Edits to a minibinder against a non-heme iron oxygenase ferredoxin subunit

The target was a non-heme iron oxygenase ferredoxin subunit from Sphingomonadaceae.

Target sequence: MSRFVPVPGAATLADNAALAVEIDGTAVLVCRSGDSFHAIANQCTHADEPLTCGRIRNGWIACPAHGARFDLASGEVYGPPATEALRTFPVRVTEGVVEVAVSVA

Starting binder sequence: SEEEEDERLLEEIHQLAMEAIGQADPEAKIRIYERAIKLLRKFLKRLKKLKKRLKGRRSARAKRLMKKAERDERFAKFQIDIAEEDIAAARAQ

Backbone model:
Amino acid sequence: MSRFVPVPGAATLADNAALAVEIDGTAVLVCRSGDSFHAIANQCTHADEPLTCGRIRNGWIACPAHGARFDLASGEVYGPPATEALRTFPVRVTEGVVEVAVSVA
Amino acid sequence: SEEEEDERLLEEIHQLAMEAIGQADPEAKIRIYERAIKLLRKFLKRLKKLKKRLKGRRSARAKRLMKKAERDERFAKFQIDIAEEDIAAARAQ
Repeated sequence: MSRFVPVPGAATLADNAALAVEIDGTAVLVCRSGDSFHAIANQCTHADEPLTCGRIRNGWIACPAHGARFDLASGEVYGPPATEALRTFPVRVTEGVVEVAVSVA
Repeated sequence: SEEEEDERLLEEIHQLAMEAIGQADPEAKIRIYERAIKLLRKFLKRLKKLKKRLKGRRSARAKRLMKKAERDERFAKFQIDIAEEDIAAARAQ
């Protein structure tokens, strides 16, 4: 069973904003895009840079280092410089609380 | 084909974006982004036509193509937003 962990502060994110957290030793970026919340690995697959200050628009995030572009929902990369998708994590909203599940394997 | 033309357009857009990111001269950066925006708007028009043709189609292939078109549309709008912000920043220098 997946263990959903509350992420305090995530529910109050402004549109196109993100919150960096660590869950069970994993760096996670919780992102808001429109009415949706997403959770992605907070490490660009191109250069291992954090995505914390990446610009979010229309469900995509740009890595601040070299502009690698990732779809927040699927983690899919949109061409170079990155060639590998980001790891994504399940997100749910329960009674106004954003929760994230990080699998251990 | 239309798919081949779209692939060429996306590759050109990608090359322009990479060139603009690496450009130190503000005036040159602005010109490169303006070209990218023009191509991105052309791509959006093509996607709008494609989505119209797919609307109401129920096959697994049509559903996959619609999802891809919606993703590509969000991507193109994202790229335009980034480019316009970077143009504004370059003009303020």

All structures and outcomes here were computed, not measured.

The variant with phenylalanine in place of His14 and arginine in place of Ile21, both in the binder's first helix, was a stronger predicted binder than the starting design. His14 had hydrogen-bonded to target Arg69 and touched Pro80, whereas Phe14 lay against Arg69, Tyr78, Gly79 and Pro80. Ile21 had only grazed the target, but Arg21 hydrogen-bonded to the backbone of its Pro64, Ala65 and His66. Either edit could have helped, and this variant became the parent.

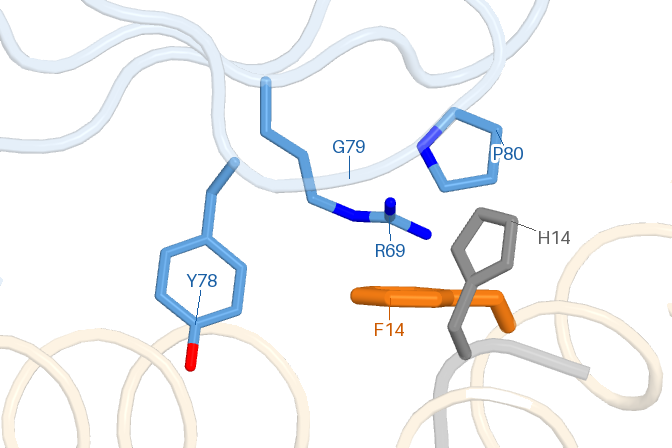
Phenylalanine in place of His14 beside target Arg69, Tyr78, Gly79 and Pro80, with the old side chain gray, the new one orange and the target blue. Here and below, any dashes link polar atoms that lie close in one sampled model; the text goes by what most predictions agree on, which may be fewer bonds.

Carrying tryptophan in place of Leu10, tyrosine in place of Asp72 and tryptophan in place of Glu85, the binder was predicted to be badly impaired relative to the parent. It could not be placed reliably on the target. In the parent's third helix, Asp72 had hydrogen-bonded to target Tyr78 and Glu85 had formed salt bridges with Arg55 and Arg57, which an uncharged ring cannot do.

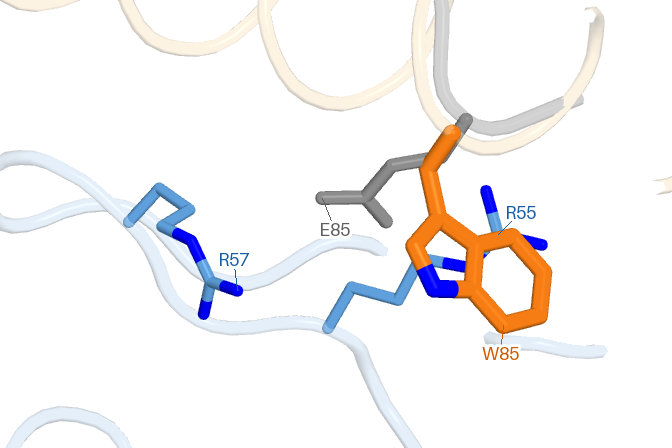
Tryptophan in place of Glu85, with target Arg55 and Arg57.

Under phenylalanine in place of Asp72 and aspartate in place of Glu85, predicted affinity fell far below the parent's, and no dependable pose emerged. Phenylalanine cannot keep the hydrogen bond to target Tyr78, and aspartate, though still acidic, may have been too short to reach both target arginines.

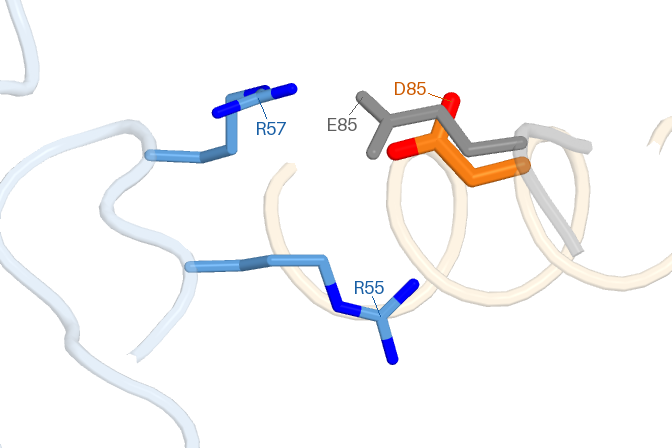
Aspartate in place of Glu85, with target Arg55 and Arg57.

With tyrosine in place of Leu10, tyrosine in place of Arg21 and isoleucine in place of Phe75, computed affinity was much lower than the parent's. The variant's placement was uncertain, leaving no contacts to explain the loss. The edits had removed both the backbone-binding arginine and a ring that rested on target Trp60, Arg69 and Tyr78.

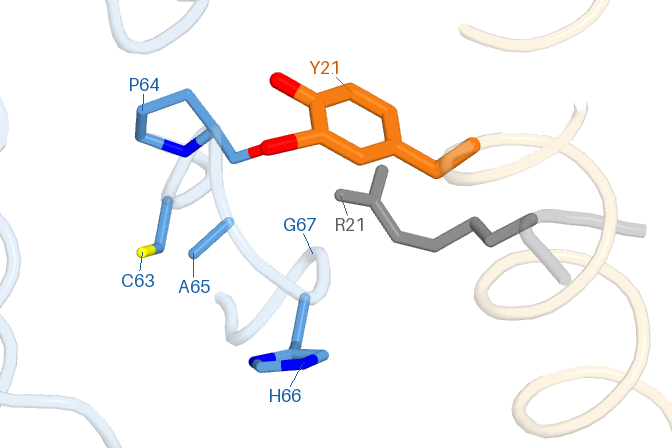
Tyrosine in place of Arg21, with the target's Cys63 to Gly67.

The predicted outcome of leucine in place of Ala17 and leucine in place of Ile82 was an improvement on the parent. Leu17 brushed target Arg69, where alanine had made no steady contact, and Leu82 sat against Arg55 as isoleucine had. Binder Phe78 also regained a contact with target Ile61. These small shifts did not clearly explain the gain. Both leucines were carried forward.

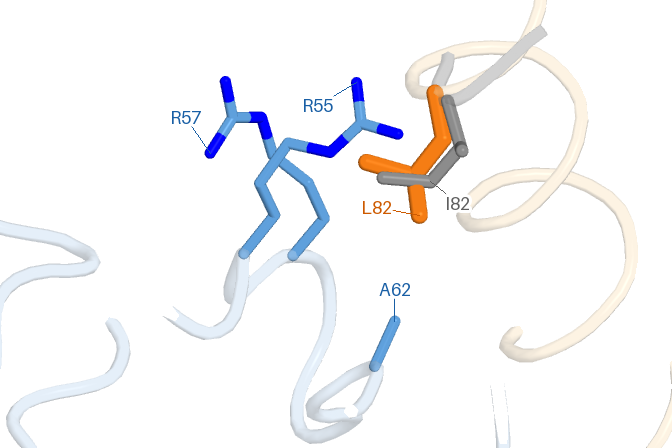
Leucine in place of Ile82, with target Arg55, Arg57 and Ala62.

When introduced into the new parent, tyrosine in place of Arg21 and phenylalanine in place of Arg71 impaired predicted binding. Tyr21 kept the hydrogen bonds to the backbone of target Pro64 and Ala65. Phe71, in the third helix, still met target Trp60 and Tyr78 but gave up a salt bridge to Glu76 and a hydrogen bond to the Val77 backbone. Losing the positive charge beside a target acid was a plausible cost.

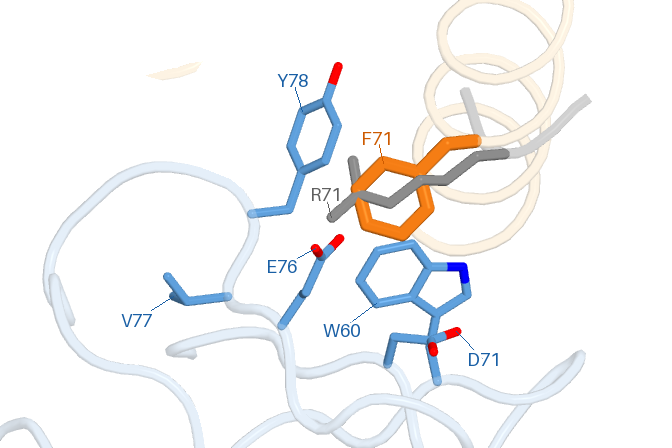
Phenylalanine in place of Arg71, with target Trp60, Asp71, Glu76, Val77 and Tyr78.

The variant with histidine in place of Phe14 and histidine in place of Arg71 was a far weaker predicted binder than the parent. His14 hydrogen-bonded to target Tyr78 but no longer covered Arg69 or Gly79, and His71 offered Glu76 a hydrogen bond instead of a salt bridge. Binder Arg21 also let go of the target backbone and sat near the like charge of Arg69, suggesting a wider disturbance.

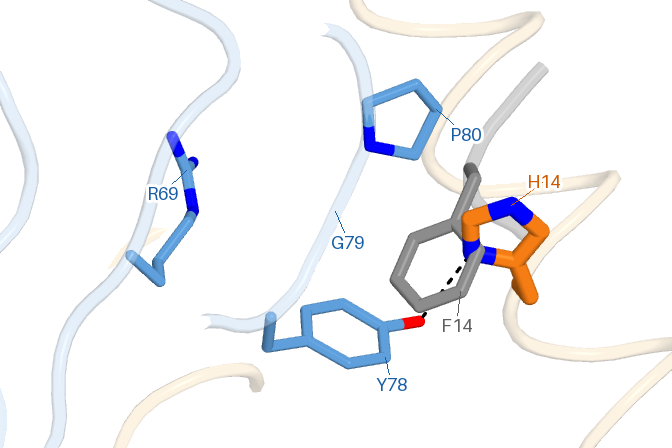
Histidine in place of Phe14, with target Arg69, Tyr78, Gly79 and Pro80.

Carrying isoleucine in place of Phe78 and valine in place of Leu82, the binder was predicted to bind much less well than the parent, with no trustworthy pose. Phe78, in the third helix, had spanned target Arg57, Trp60, Ile61, Ala62 and Arg69. Smaller, beta-branched side chains probably filled this surface poorly, and they also suit a helix less well.

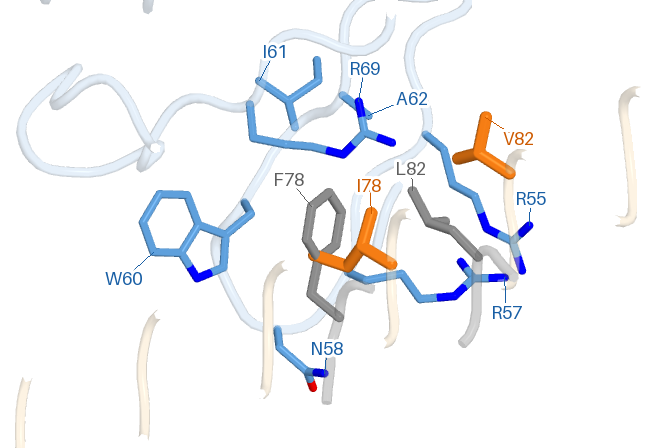
Isoleucine in place of Phe78 and valine in place of Leu82, with target Arg55, Arg57, Asn58, Trp60, Ile61, Ala62 and Arg69.

Under asparagine in place of Arg21 and valine in place of Phe75, modelled affinity dropped steeply from the parent's. Asn21, apparently too short for the backbone hydrogen bonds, only skimmed target Ala65 and His66. Val75 kept target Trp60 and Tyr78 but lost Arg69, and binder Arg74 lost its links to the target's Asn58 backbone and Asp71.

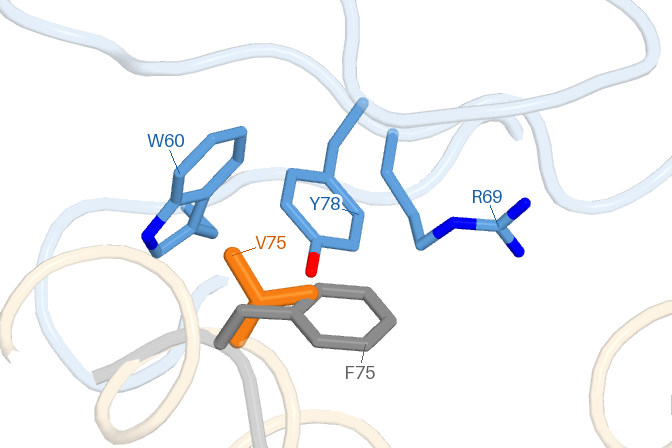
Valine in place of Phe75, with target Trp60, Arg69 and Tyr78.

With glutamate in place of Arg64 and alanine in place of Phe75, predicted affinity was far lower than the parent's, and the binding arrangement was unresolved. Arg64 had made no steady target contact, so any effect of reversing its charge was presumably indirect. Alanine removed the ring that had touched target Trp60, Arg69 and Tyr78, but the two effects could not be separated.

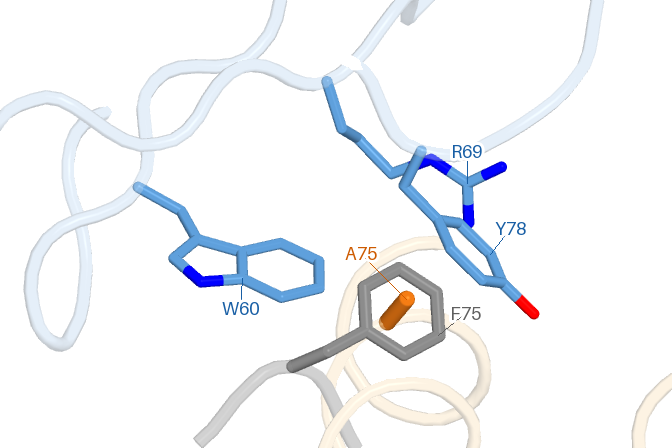
Alanine in place of Phe75, with target Trp60, Arg69 and Tyr78.

The computed outcome of glutamate in place of Asp72, leucine in place of Phe78 and tryptophan in place of Gln79 was a large loss against the parent. No credible pose was found. Leucine may have underfilled the target surface around Trp60 and Ala62, tryptophan may have crowded Arg69, or the longer acid may have missed Tyr78.

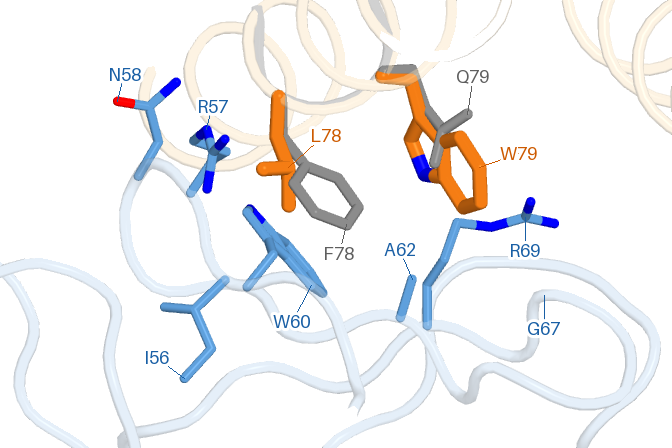
Leucine in place of Phe78 and tryptophan in place of Gln79, laid onto the earlier design's pose, with target residues including Arg57, Trp60, Ala62 and Arg69.

When introduced into the parent, leucine in place of Phe43 and aspartate in place of Arg74 severely impaired predicted binding and left the pose in doubt. Phe43, in the second helix, had hardly reached target Tyr78. Arg74 had hydrogen-bonded to the target's Asn58 backbone and paired with its Asp71, which an aspartate would be expected to repel.

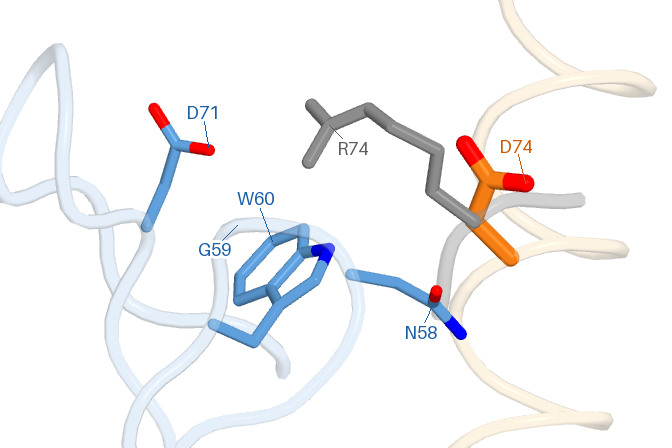
Aspartate in place of Arg74, with target Asn58, Gly59, Trp60 and Asp71.

The variant with tyrosine in place of Phe14, isoleucine in place of Phe75 and glycine in place of Asp86 was a much weaker predicted binder than the parent, and it could not be positioned with confidence. Glycine removed a salt bridge to target Arg55 and tends to loosen helices. With both rings beside target Tyr78 also altered, no single cause stood out.

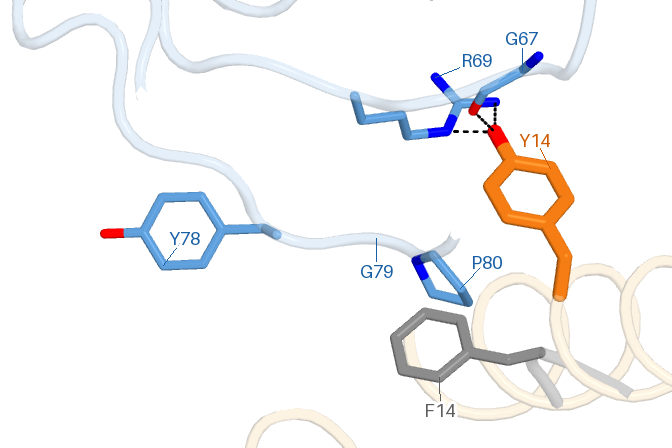
Tyrosine in place of Phe14, with target Gly67, Arg69, Tyr78, Gly79 and Pro80.

Carrying alanine in place of Phe75, tyrosine in place of Lys77 and methionine in place of Gln79, the binder was improved over the parent in predicted binding. Ala75 still touched target Trp60 and Tyr78 but not Arg69. One helical turn along, Met79 settled against Arg69 and Tyr78, where glutamine had only grazed Arg69. Tyr77, like the lysine, just brushed target Asn58. Methionine may have taken over part of the missing ring's role, which would fit the poor showing of smaller residues at position 75 without it. All three edits were carried forward.

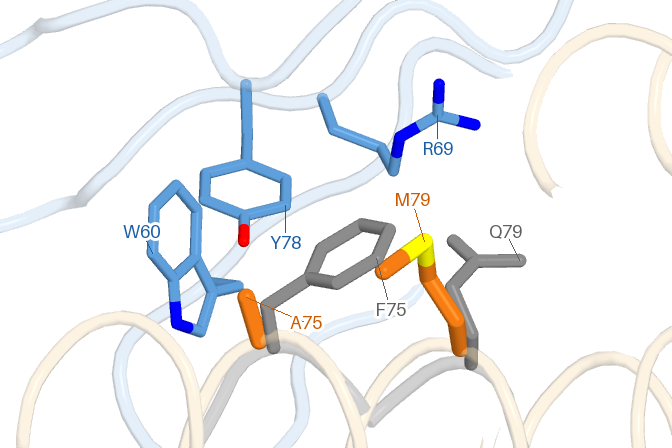
Alanine in place of Phe75 and methionine in place of Gln79, with target Trp60, Arg69 and Tyr78.

Under histidine in place of Phe14 and isoleucine in place of Arg21, predicted affinity fell well below that of this new parent. His14 hydrogen-bonded to target Arg69 and stayed against Tyr78, Gly79 and Pro80. Ile21 could not make the hydrogen bonds to the backbone of target Pro64 and Ala65, which may have mattered more than relieving the like-charge approach of binder Arg21 to target Arg55.

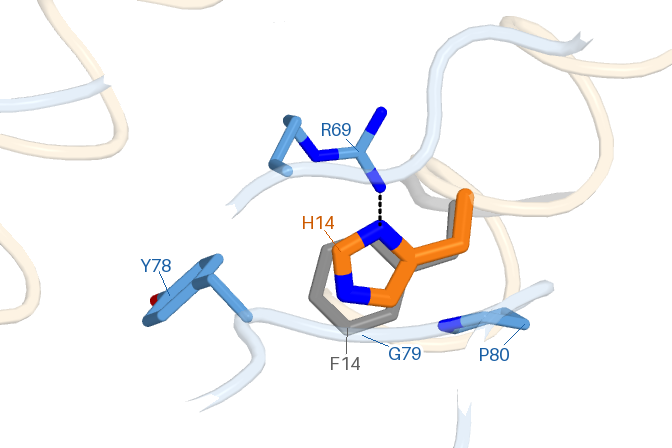
Histidine in place of Phe14, with target Arg69, Tyr78, Gly79 and Pro80.

With valine in place of Arg21 and tyrosine in place of Leu82, computed affinity was lower than the parent's. Tyr82 added hydrogen bonds to target Arg55 and reached Ala62 and Gly67. Val21 kept only the contact with target His66, and binder Arg74 lost its salt bridge to target Asp71. The new contacts apparently did not offset these losses.

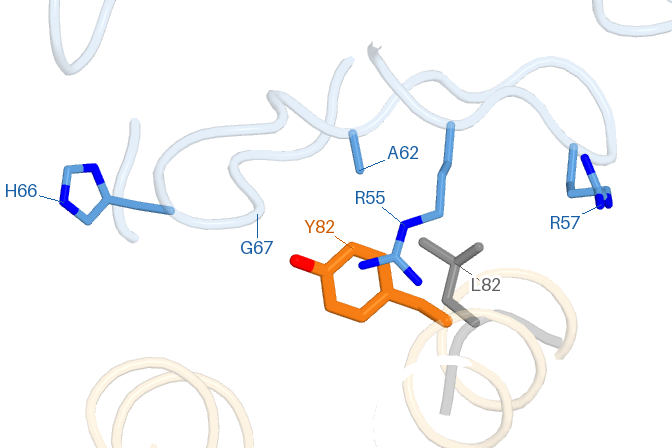
Tyrosine in place of Leu82, with target Arg55, Arg57, Ala62, His66 and Gly67.

The predicted outcome of histidine in place of Phe14 and phenylalanine in place of Ala75 was a large loss against the parent. His14 hydrogen-bonded to target Arg69 and touched Pro80 but left Tyr78 and Gly79. Phe75 reached Arg69 again, while binder Met79 lost target Tyr78, hinting that the two competed for space. Binder Arg21 also lost its hydrogen bond to target Pro64.

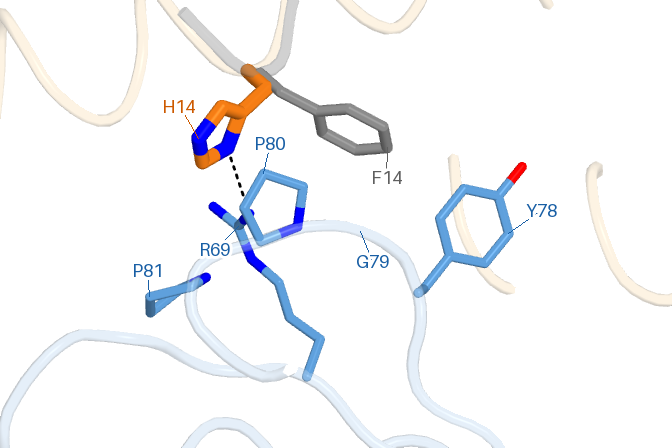
Histidine in place of Phe14, with target Arg69, Tyr78, Gly79, Pro80 and Pro81.

The best design overall carried Phe14, Leu17, Arg21, Ala75, Tyr77, Met79 and Leu82. It was predicted to bind far better than the starting design, with a confidently modelled interface.

Final binder sequence: SEEEEDERLLEEIFQLLMEARGQADPEAKIRIYERAIKLLRKFLKRLKKLKKRLKGRRSARAKRLMKKAERDERAAYFMIDLAEEDIAAARAQ

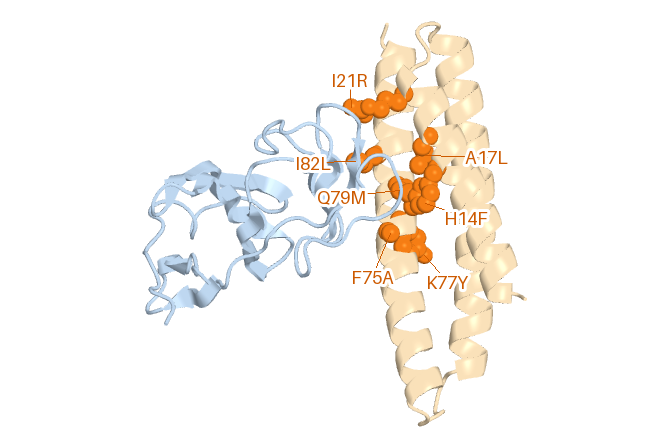
The final complex, with the target pale blue, the binder pale orange and the side chains that differ from the start as orange spheres.

The predictions favored nonpolar cover for the target's Trp60, Arg69 and Tyr78, supplied by binder Phe14, Phe78 and the pairing of Ala75 with Met79. Around this they favored polar anchors on the binder: Arg21 for the target backbone at Pro64 and Ala65, Arg71 and Arg74 for target Asp71 and Glu76, and Asp72 for target Tyr78. Binder Glu85 and Asp86 supplied acids for target Arg55 and Arg57, with Leu82 resting against Arg55.

The predictions disfavored histidine at binder position 14, short or nonpolar residues at 21, smaller residues at 78, shrinking position 75 without methionine at 79, and replacing the charged anchors. Every variant combined several edits, so these preferences remained inferences about individual positions.